Substitutions in a minibinder against a MarR family regulator

The target is a bacterial MarR family transcriptional regulator.

Target sequence: MREHIGPTPTPALCARFHRASELIGRRWTGAIIFVLLKSRCRFATLRDAIPDITDRMLCERLQELEQEGIVDRTVVPETPVRVEYALTRKGRALAAAVDAIVEWAHKWVEVDAPAAQPAKTRRLRRRA

Starting binder: GREEFVREAEELLRDAGPDEAAELLEEMIKYLRETGDFERAARLFIFADEGPDPDEVLAELREIAREMREELQ

Modelled complex:
Amino acid sequence: MREHIGPTPTPALCARFHRASELIGRRWTGAIIFVLLKSRCRFATLRDAIPDITDRMLCERLQELEQEGIVDRTVVPETPVRVEYALTRKGRALAAAVDAIVEWAHKWVEVDAPAAQPAKTRRLRRRA
Amino acid sequence: GREEFVREAEELLRDAGPDEAAELLEEMIKYLRETGDFERAARLFIFADEGPDPDEVLAELREIAREMREELQ
Repeated sequence: MREHIGPTPTPALCARFHRASELIGRRWTGAIIFVLLKSRCRFATLRDAIPDITDRMLCERLQELEQEGIVDRTVVPETPVRVEYALTRKGRALAAAVDAIVEWAHKWVEVDAPAAQPAKTRRLRRRA
Repeated sequence: GREEFVREAEELLRDAGPDEAAELLEEMIKYLRETGDFERAARLFIFADEGPDPDEVLAELREIAREMREELQ
């Protein structure tokens, strides 16, 4: 007996999906896109909206997103000078994907205890 | 390379006027990010959020160029 020969489908990885998932799956990238989907932002607004991101890491991720054509950076020639970030048309096209991830996360993902949640007397009505 | 950029930046910034501040800021940010100096680039983004006038921008750029020169030596 030689070997088993049968039609066993092997899942093939879509190269475009793989590249997209590696791009948007890098640490902080989804958070940056999530915030920018709500409005254009200055650097400090992004930093303050994303817990624990460092300035260096935010700058690096924004550079990568600019290179991918997902984020635009604009230096506004006003007094005072300011720098703003916004999603491009390509970046805004990710809204449906982000919404789907948010819905999935609300159903399946557990997070550590919320830091801002008060530990009140919710259990006082327990029947002992 | 980097030594040439820093030399040219210091020369331009020495005589730069306020109407050149935004353009020079953009060029410095572009250089810092392209060469991987994300900490200095982020410092400029945070500085810009503080609402500096053009002369304050030029002073900050001169400081950054000076720091980069000192690292080359």

All structures and binding effects here are computed predictions, not experimental measurements.

1. Binder A48, in helix 3, grazes target R42, V81 and V83, while P52, in the following loop, brushes target P80 and V81. True or false: A to E at position 48, with P to R at position 52, weakens binding? True, by prediction. The model cannot place this candidate confidently on the target, and neither substitution can be blamed alone. The starting design remains the running best.

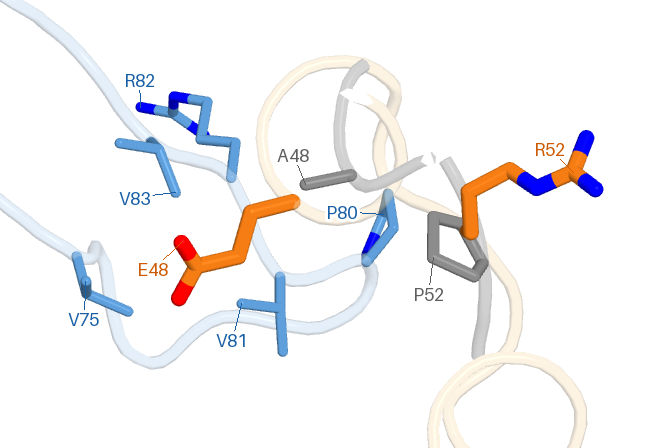
A to E at 48 and P to R at 52, overlaid on the earlier pose, with old side chains gray, new ones orange, and target V75, P80, V81, R82 and V83 blue. In every panel, a dashed line is a polar contact in that particular model; the description keeps to bonds found in a majority of the models.

2. Binder E26, in helix 2, forms a salt bridge with target R73 and rests against V75. Is binding weaker or stronger with E to A at position 26? Weaker, the model predicts, and E26 stays. No reliable binding arrangement emerges, perhaps because alanine has neither the charge to pair with R73 nor the reach to cover V75.

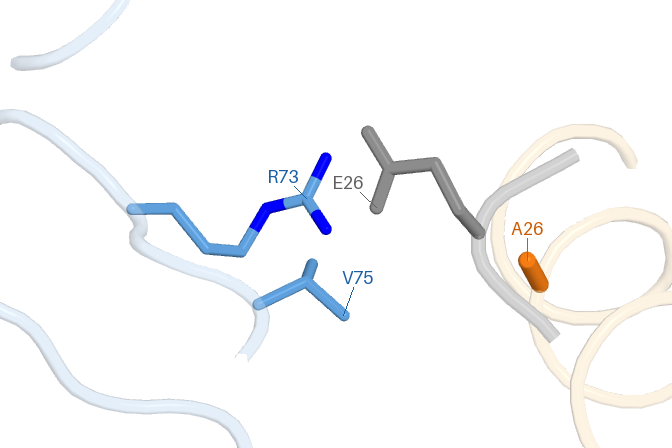
E to A at 26, beside target R73 and V75.

3. Binder D49, in helix 3, hydrogen bonds to the backbone of target A44. What happens with D to Y at position 49? Predicted binding deteriorates, so D49 is kept. The candidate's placement is uncertain, but a bulky ring probably cannot reproduce the short carboxylate's bond to the backbone.

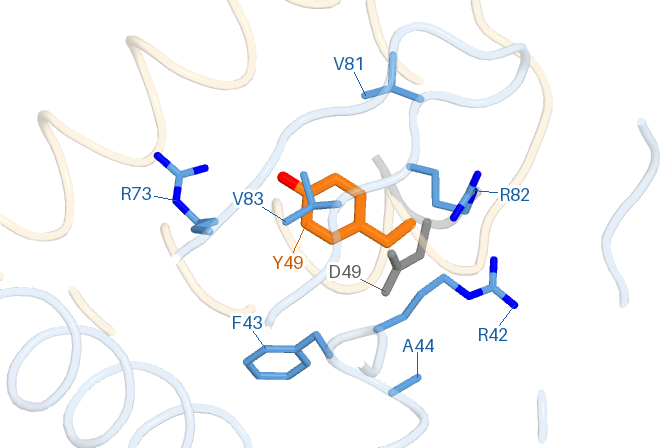
D to Y at 49, with target R42, F43, A44 and V83 among the residues shown.

4. Binder R33, in helix 2, touches target C59, hydrogen bonds to Q63 and pairs with E66, while lying near the positive R73. Might R to L at position 33 make a weaker binder? A stronger one is predicted, in fact, and it becomes the running best. L33 leans on target Q63, while binder I29 gains contact with target R73 and binder V57 with target V81. Relief from charge repulsion may outweigh the lost polar bonds.

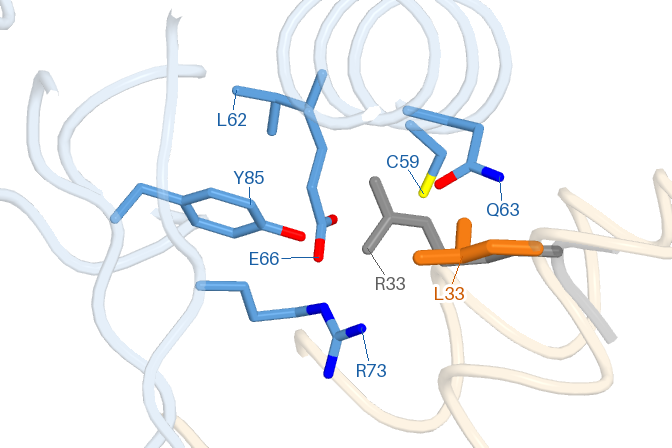
R to L at 33, near target C59, Q63, E66 and R73.

5. Binder E34, in helix 2, only skims target Q63, and binder A48 skims target V81, R82 and V83. Would you agree that E to Y at position 34, with A to E at position 48, improves on the running best? The prediction disagrees: binding is far worse, and both are dropped. No dependable complex emerges. Glutamate at 48 recurs here and may suit the nearby valines poorly, but it has not been tested alone.

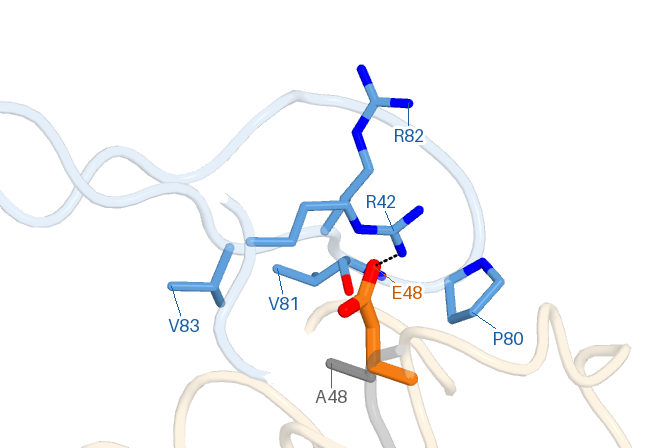
A to E at 48, near target R42, P80, V81, R82 and V83.

6. Binder A42, in helix 3, sits against target D55. True or false: with A to F at position 42, the candidate falls short of the running best? True, and by a large predicted margin, so A42 stays. The ring meets target F43 and D55, and binder A48 reaches target V83, while binder E39 leaves target R56. The contacts do not explain so large a drop, though the ring may be too bulky here.

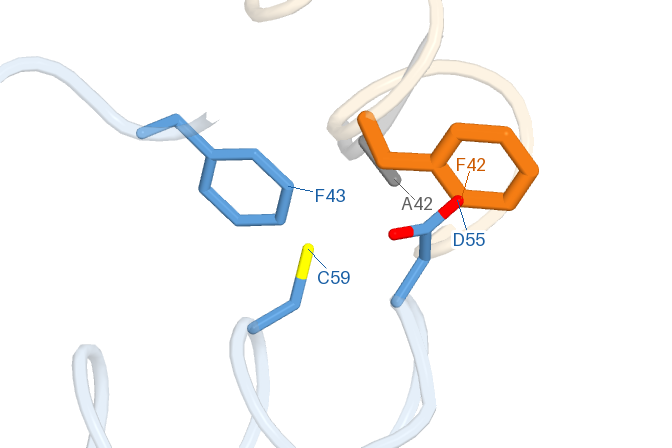
A to F at 42, beside target F43, D55 and C59.

7. Binder F38, in helix 3, lies across target R56, C59, E60 and Q63. Does F to W at position 38 make binding weaker or stronger? Neither, as modelled, and F38 is retained. Tryptophan covers the same residues, while binder E39 loses touch with target R56. The smaller aromatic ring seems sufficient for this patch.

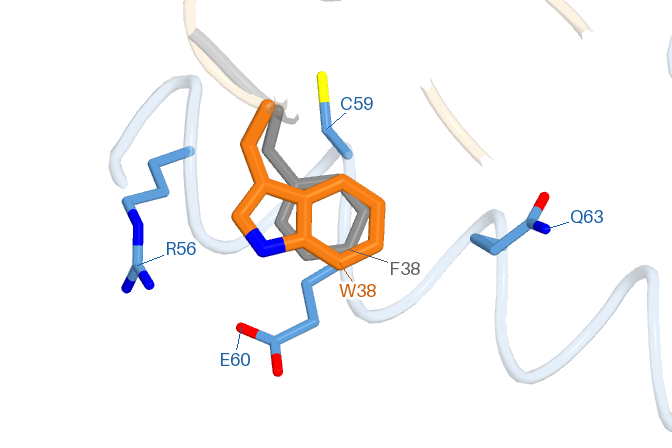
F to W at 38, with target R56, C59, E60 and Q63.

8. Binder F45, in helix 3, contacts target F43, C59, R73, V83 and Y85. What becomes of binding with F to I at position 45? It is predicted to improve, giving a new running best. I45 touches only target F43 and V83, and binder V57 loses target V81, but binder L33, A42 and I46 gain target R73, C59 and D55, respectively. A smaller hydrophobic side chain may let its neighbours settle closer.

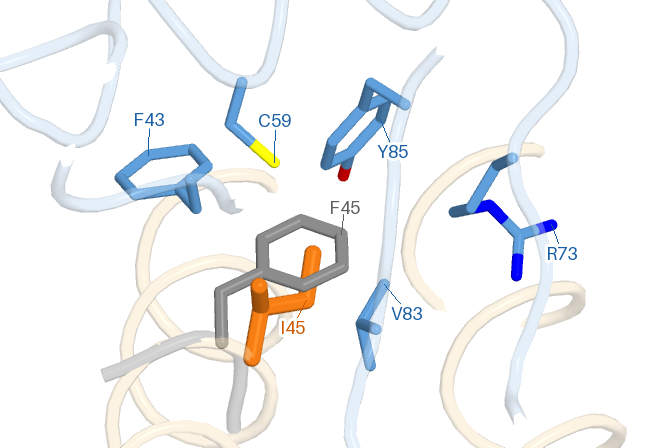
F to I at 45, among target F43, C59, R73, V83 and Y85.

9. Binder A42 now touches target D55 and C59. Could you tell me whether A to I at position 42 weakens binding? Predicted binding is about equivalent, so alanine stays. I42 adds target R56 while binder E39 loses it, and other contacts shift in both directions. The site apparently tolerates a branched side chain, at least alongside binder I45, without benefiting from it.

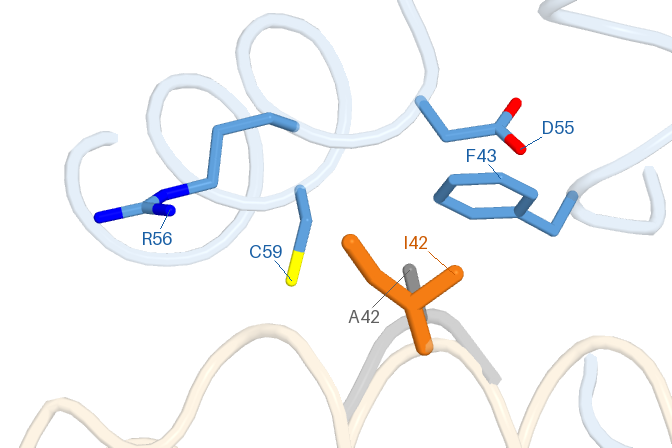
A to I at 42, near target F43, D55, R56 and C59.

10. Binder E34 grazes target Q63, and binder I46, in helix 3, presses against target F43 and D55. Suppose I claim that E to S at position 34, with I to N at position 46, makes a better binder: do you agree? The model does, and both are carried forward. S34 still hardly meets Q63, whereas N46 keeps F43 and hydrogen bonds to target R47 and D55. An amide plausibly suits those charged neighbours better than a hydrocarbon, though the substitutions' effects cannot be separated.

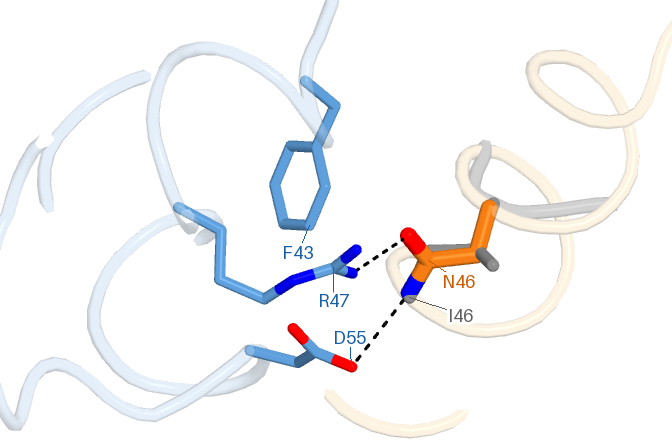
I to N at 46, beside target F43, R47 and D55.

11. Binder P52 makes only glancing contact with target P80 and V81. True or false: P to F at position 52 costs binding strength? True, according to the prediction, and proline stays. The ring engages those residues no more closely, so the contacts offer no clear cause; it may add bulk to the loop without finding anywhere to bury it.

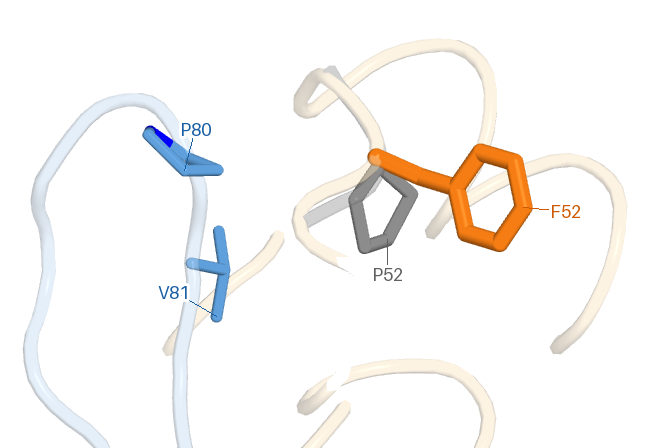
P to F at 52, near target P80 and V81.

12. Binder A48 still scarcely reaches target V81, R82 and V83. Weaker or stronger with A to V at position 48? Stronger, the model predicts, and this becomes the running best. Valine nestles against those same residues, and binder D49 settles onto target A44. The extra methyl groups probably fill a gap beside the target's valines.

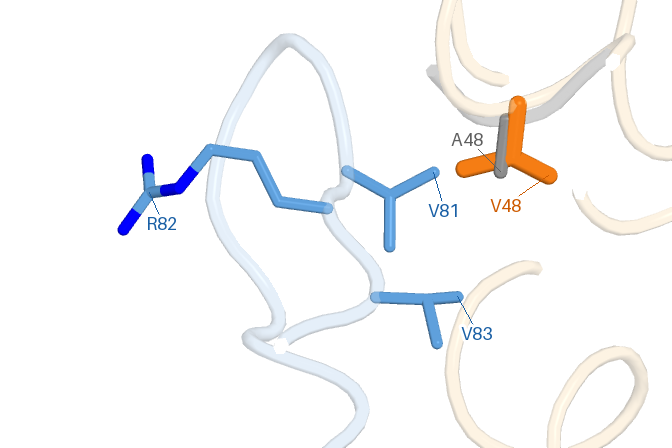
A to V at 48, beside target V81, R82 and V83.

13. Binder L33 rests on target Q63 and R73, and binder F38 on target C59, E60 and Q63. What happens with L to M at position 33 and F to R at position 38? Computed binding declines, and neither is kept. Both new residues hydrogen bond to Q63, and binder E26 pairs with target R73. However, M33 leaves R73, binder A42 loses target C59, and binder V48 loses target V81. Lost packing may outweigh the new bonds, with either substitution possibly responsible.

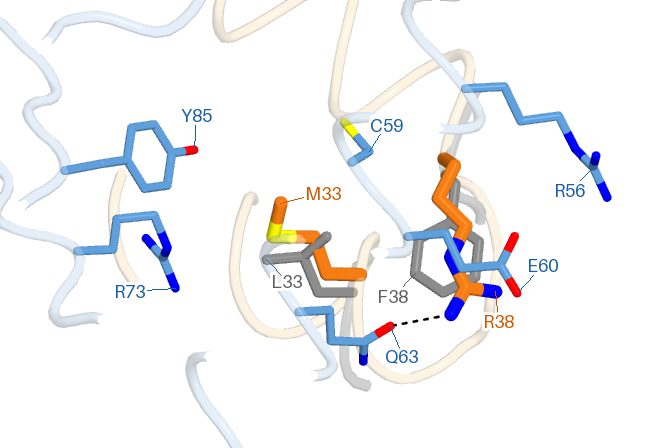
L to M at 33 and F to R at 38, with target R56, C59, E60, Q63 and R73.

14. Binder E63, in helix 4, has no consistent contact with the target. Would you expect E to R at position 63 to weaken binding? Predicted binding is about the same, and the running best stands. Arginine finds no steady partner either, which probably explains why reversing the charge matters so little.

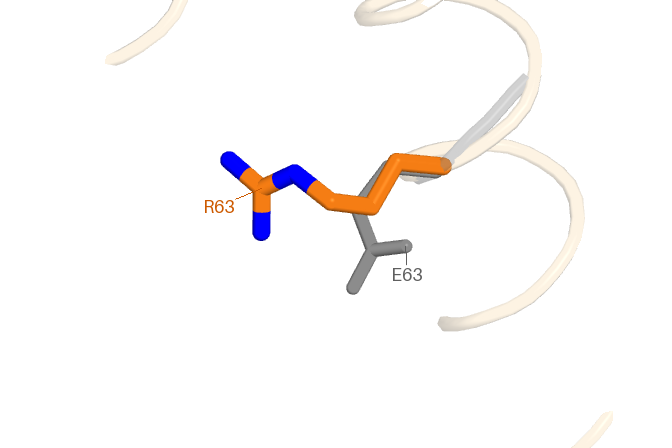
E to R at binder position 63, with no target residue near enough to draw.

15. Binder P52 again lies at the fringe of target P80 and V81. P to A at position 52 makes a better binder: agree or disagree? Disagree; the two are predicted to be about equal, and P52 remains. A52 forms a backbone hydrogen bond with the backbone of target V81, and further contacts appear elsewhere. These gains may be offset by losing proline's rigidity.

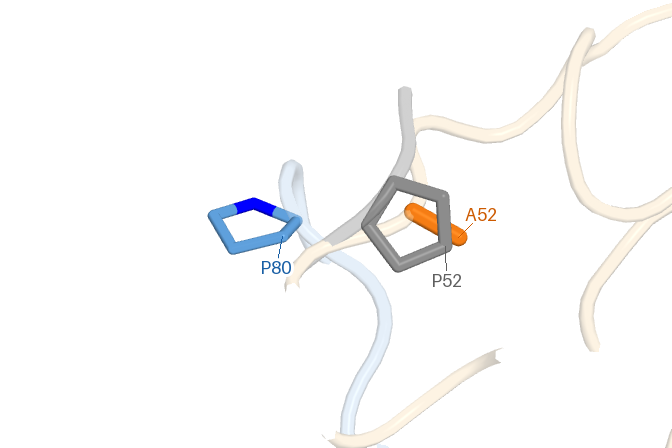
P to A at 52, near target P80.

16. Binder L33 touches target Q63 and R73, while binder D49 has backbone-mediated hydrogen bonds with target R42 and A44. True or false: L to E at position 33, with D to N at position 49, binds less well than the running best? True, as predicted, and both are discarded. E33 forms a salt bridge with target R73 but approaches the negative E66, and N49 loses aspartate's hydrogen bonds. Repulsion, lost bonding or both could account for the decline.

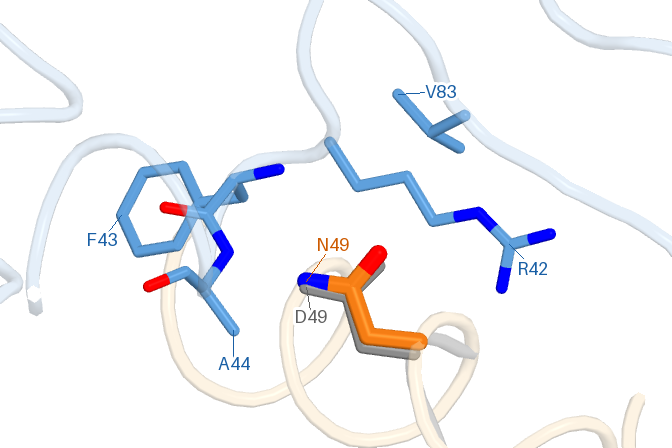
D to N at 49, near target R42, F43, A44 and V83.

17. Binder E26 lies against target V75, without its original salt bridge in the running best. Is the candidate with E to Y at position 26 weaker or stronger? Far weaker, by prediction, so E26 stays. Tyrosine also touches V75, leaving the drop unexplained by contacts. Since alanine also fared worse, negative charge near target R73 may matter even without a direct bridge.

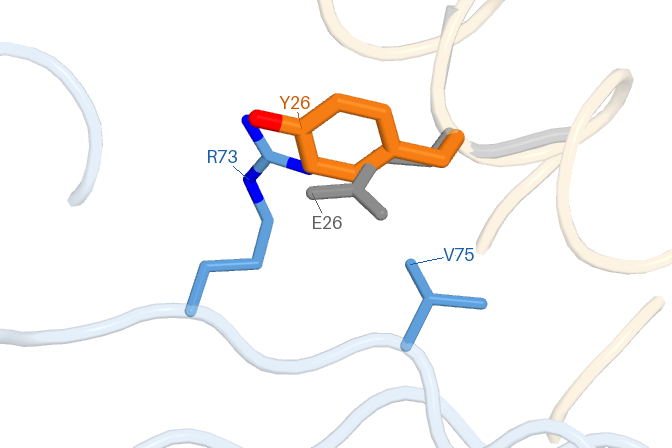
E to Y at 26, beside target R73 and V75.

The best design overall is candidate 12, predicted to bind far better than the start. It carries R to L at position 33, E to S at 34, F to I at 45, I to N at 46 and A to V at 48.

Final binder: GREEFVREAEELLRDAGPDEAAELLEEMIKYLLSTGDFERAARLINFVDEGPDPDEVLAELREIAREMREELQ

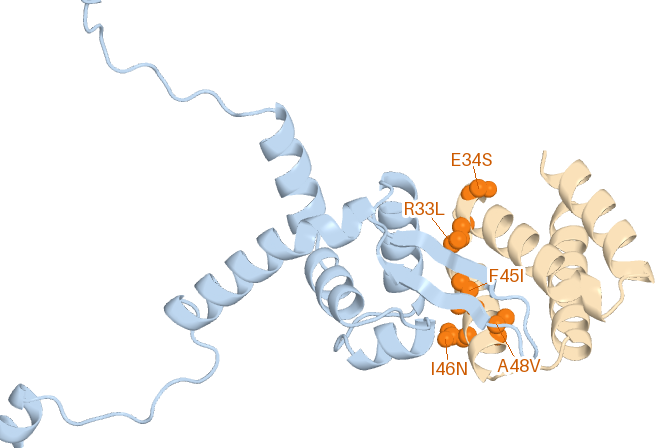
The final complex, with the target pale blue, the binder pale orange and the side chains changed from the start as orange spheres.

What, then, does this target want? Along binder helix 3, the predictions favor moderately sized hydrophobic side chains: isoleucine at 45 against target F43 and V83, and valine at 48 against target V81, R82 and V83. An aromatic ring at 38 covers target C59, E60 and Q63, and alanine suffices at 42. Polar partners complete this face, with aspartate at 49 bonding to the target backbone and asparagine at 46, tested only together with serine at 34, bonding to target R47 and D55. On helix 2, the predictions favor glutamate at 26 and uncharged leucine at 33, where either charge meets a like charge on the target.

They disfavor large rings at 26, 42, 49 and 52, and alanine at 26. Glutamate at 48, arginine at 38 and asparagine at 49 are also suspect, though each appears only alongside another substitution.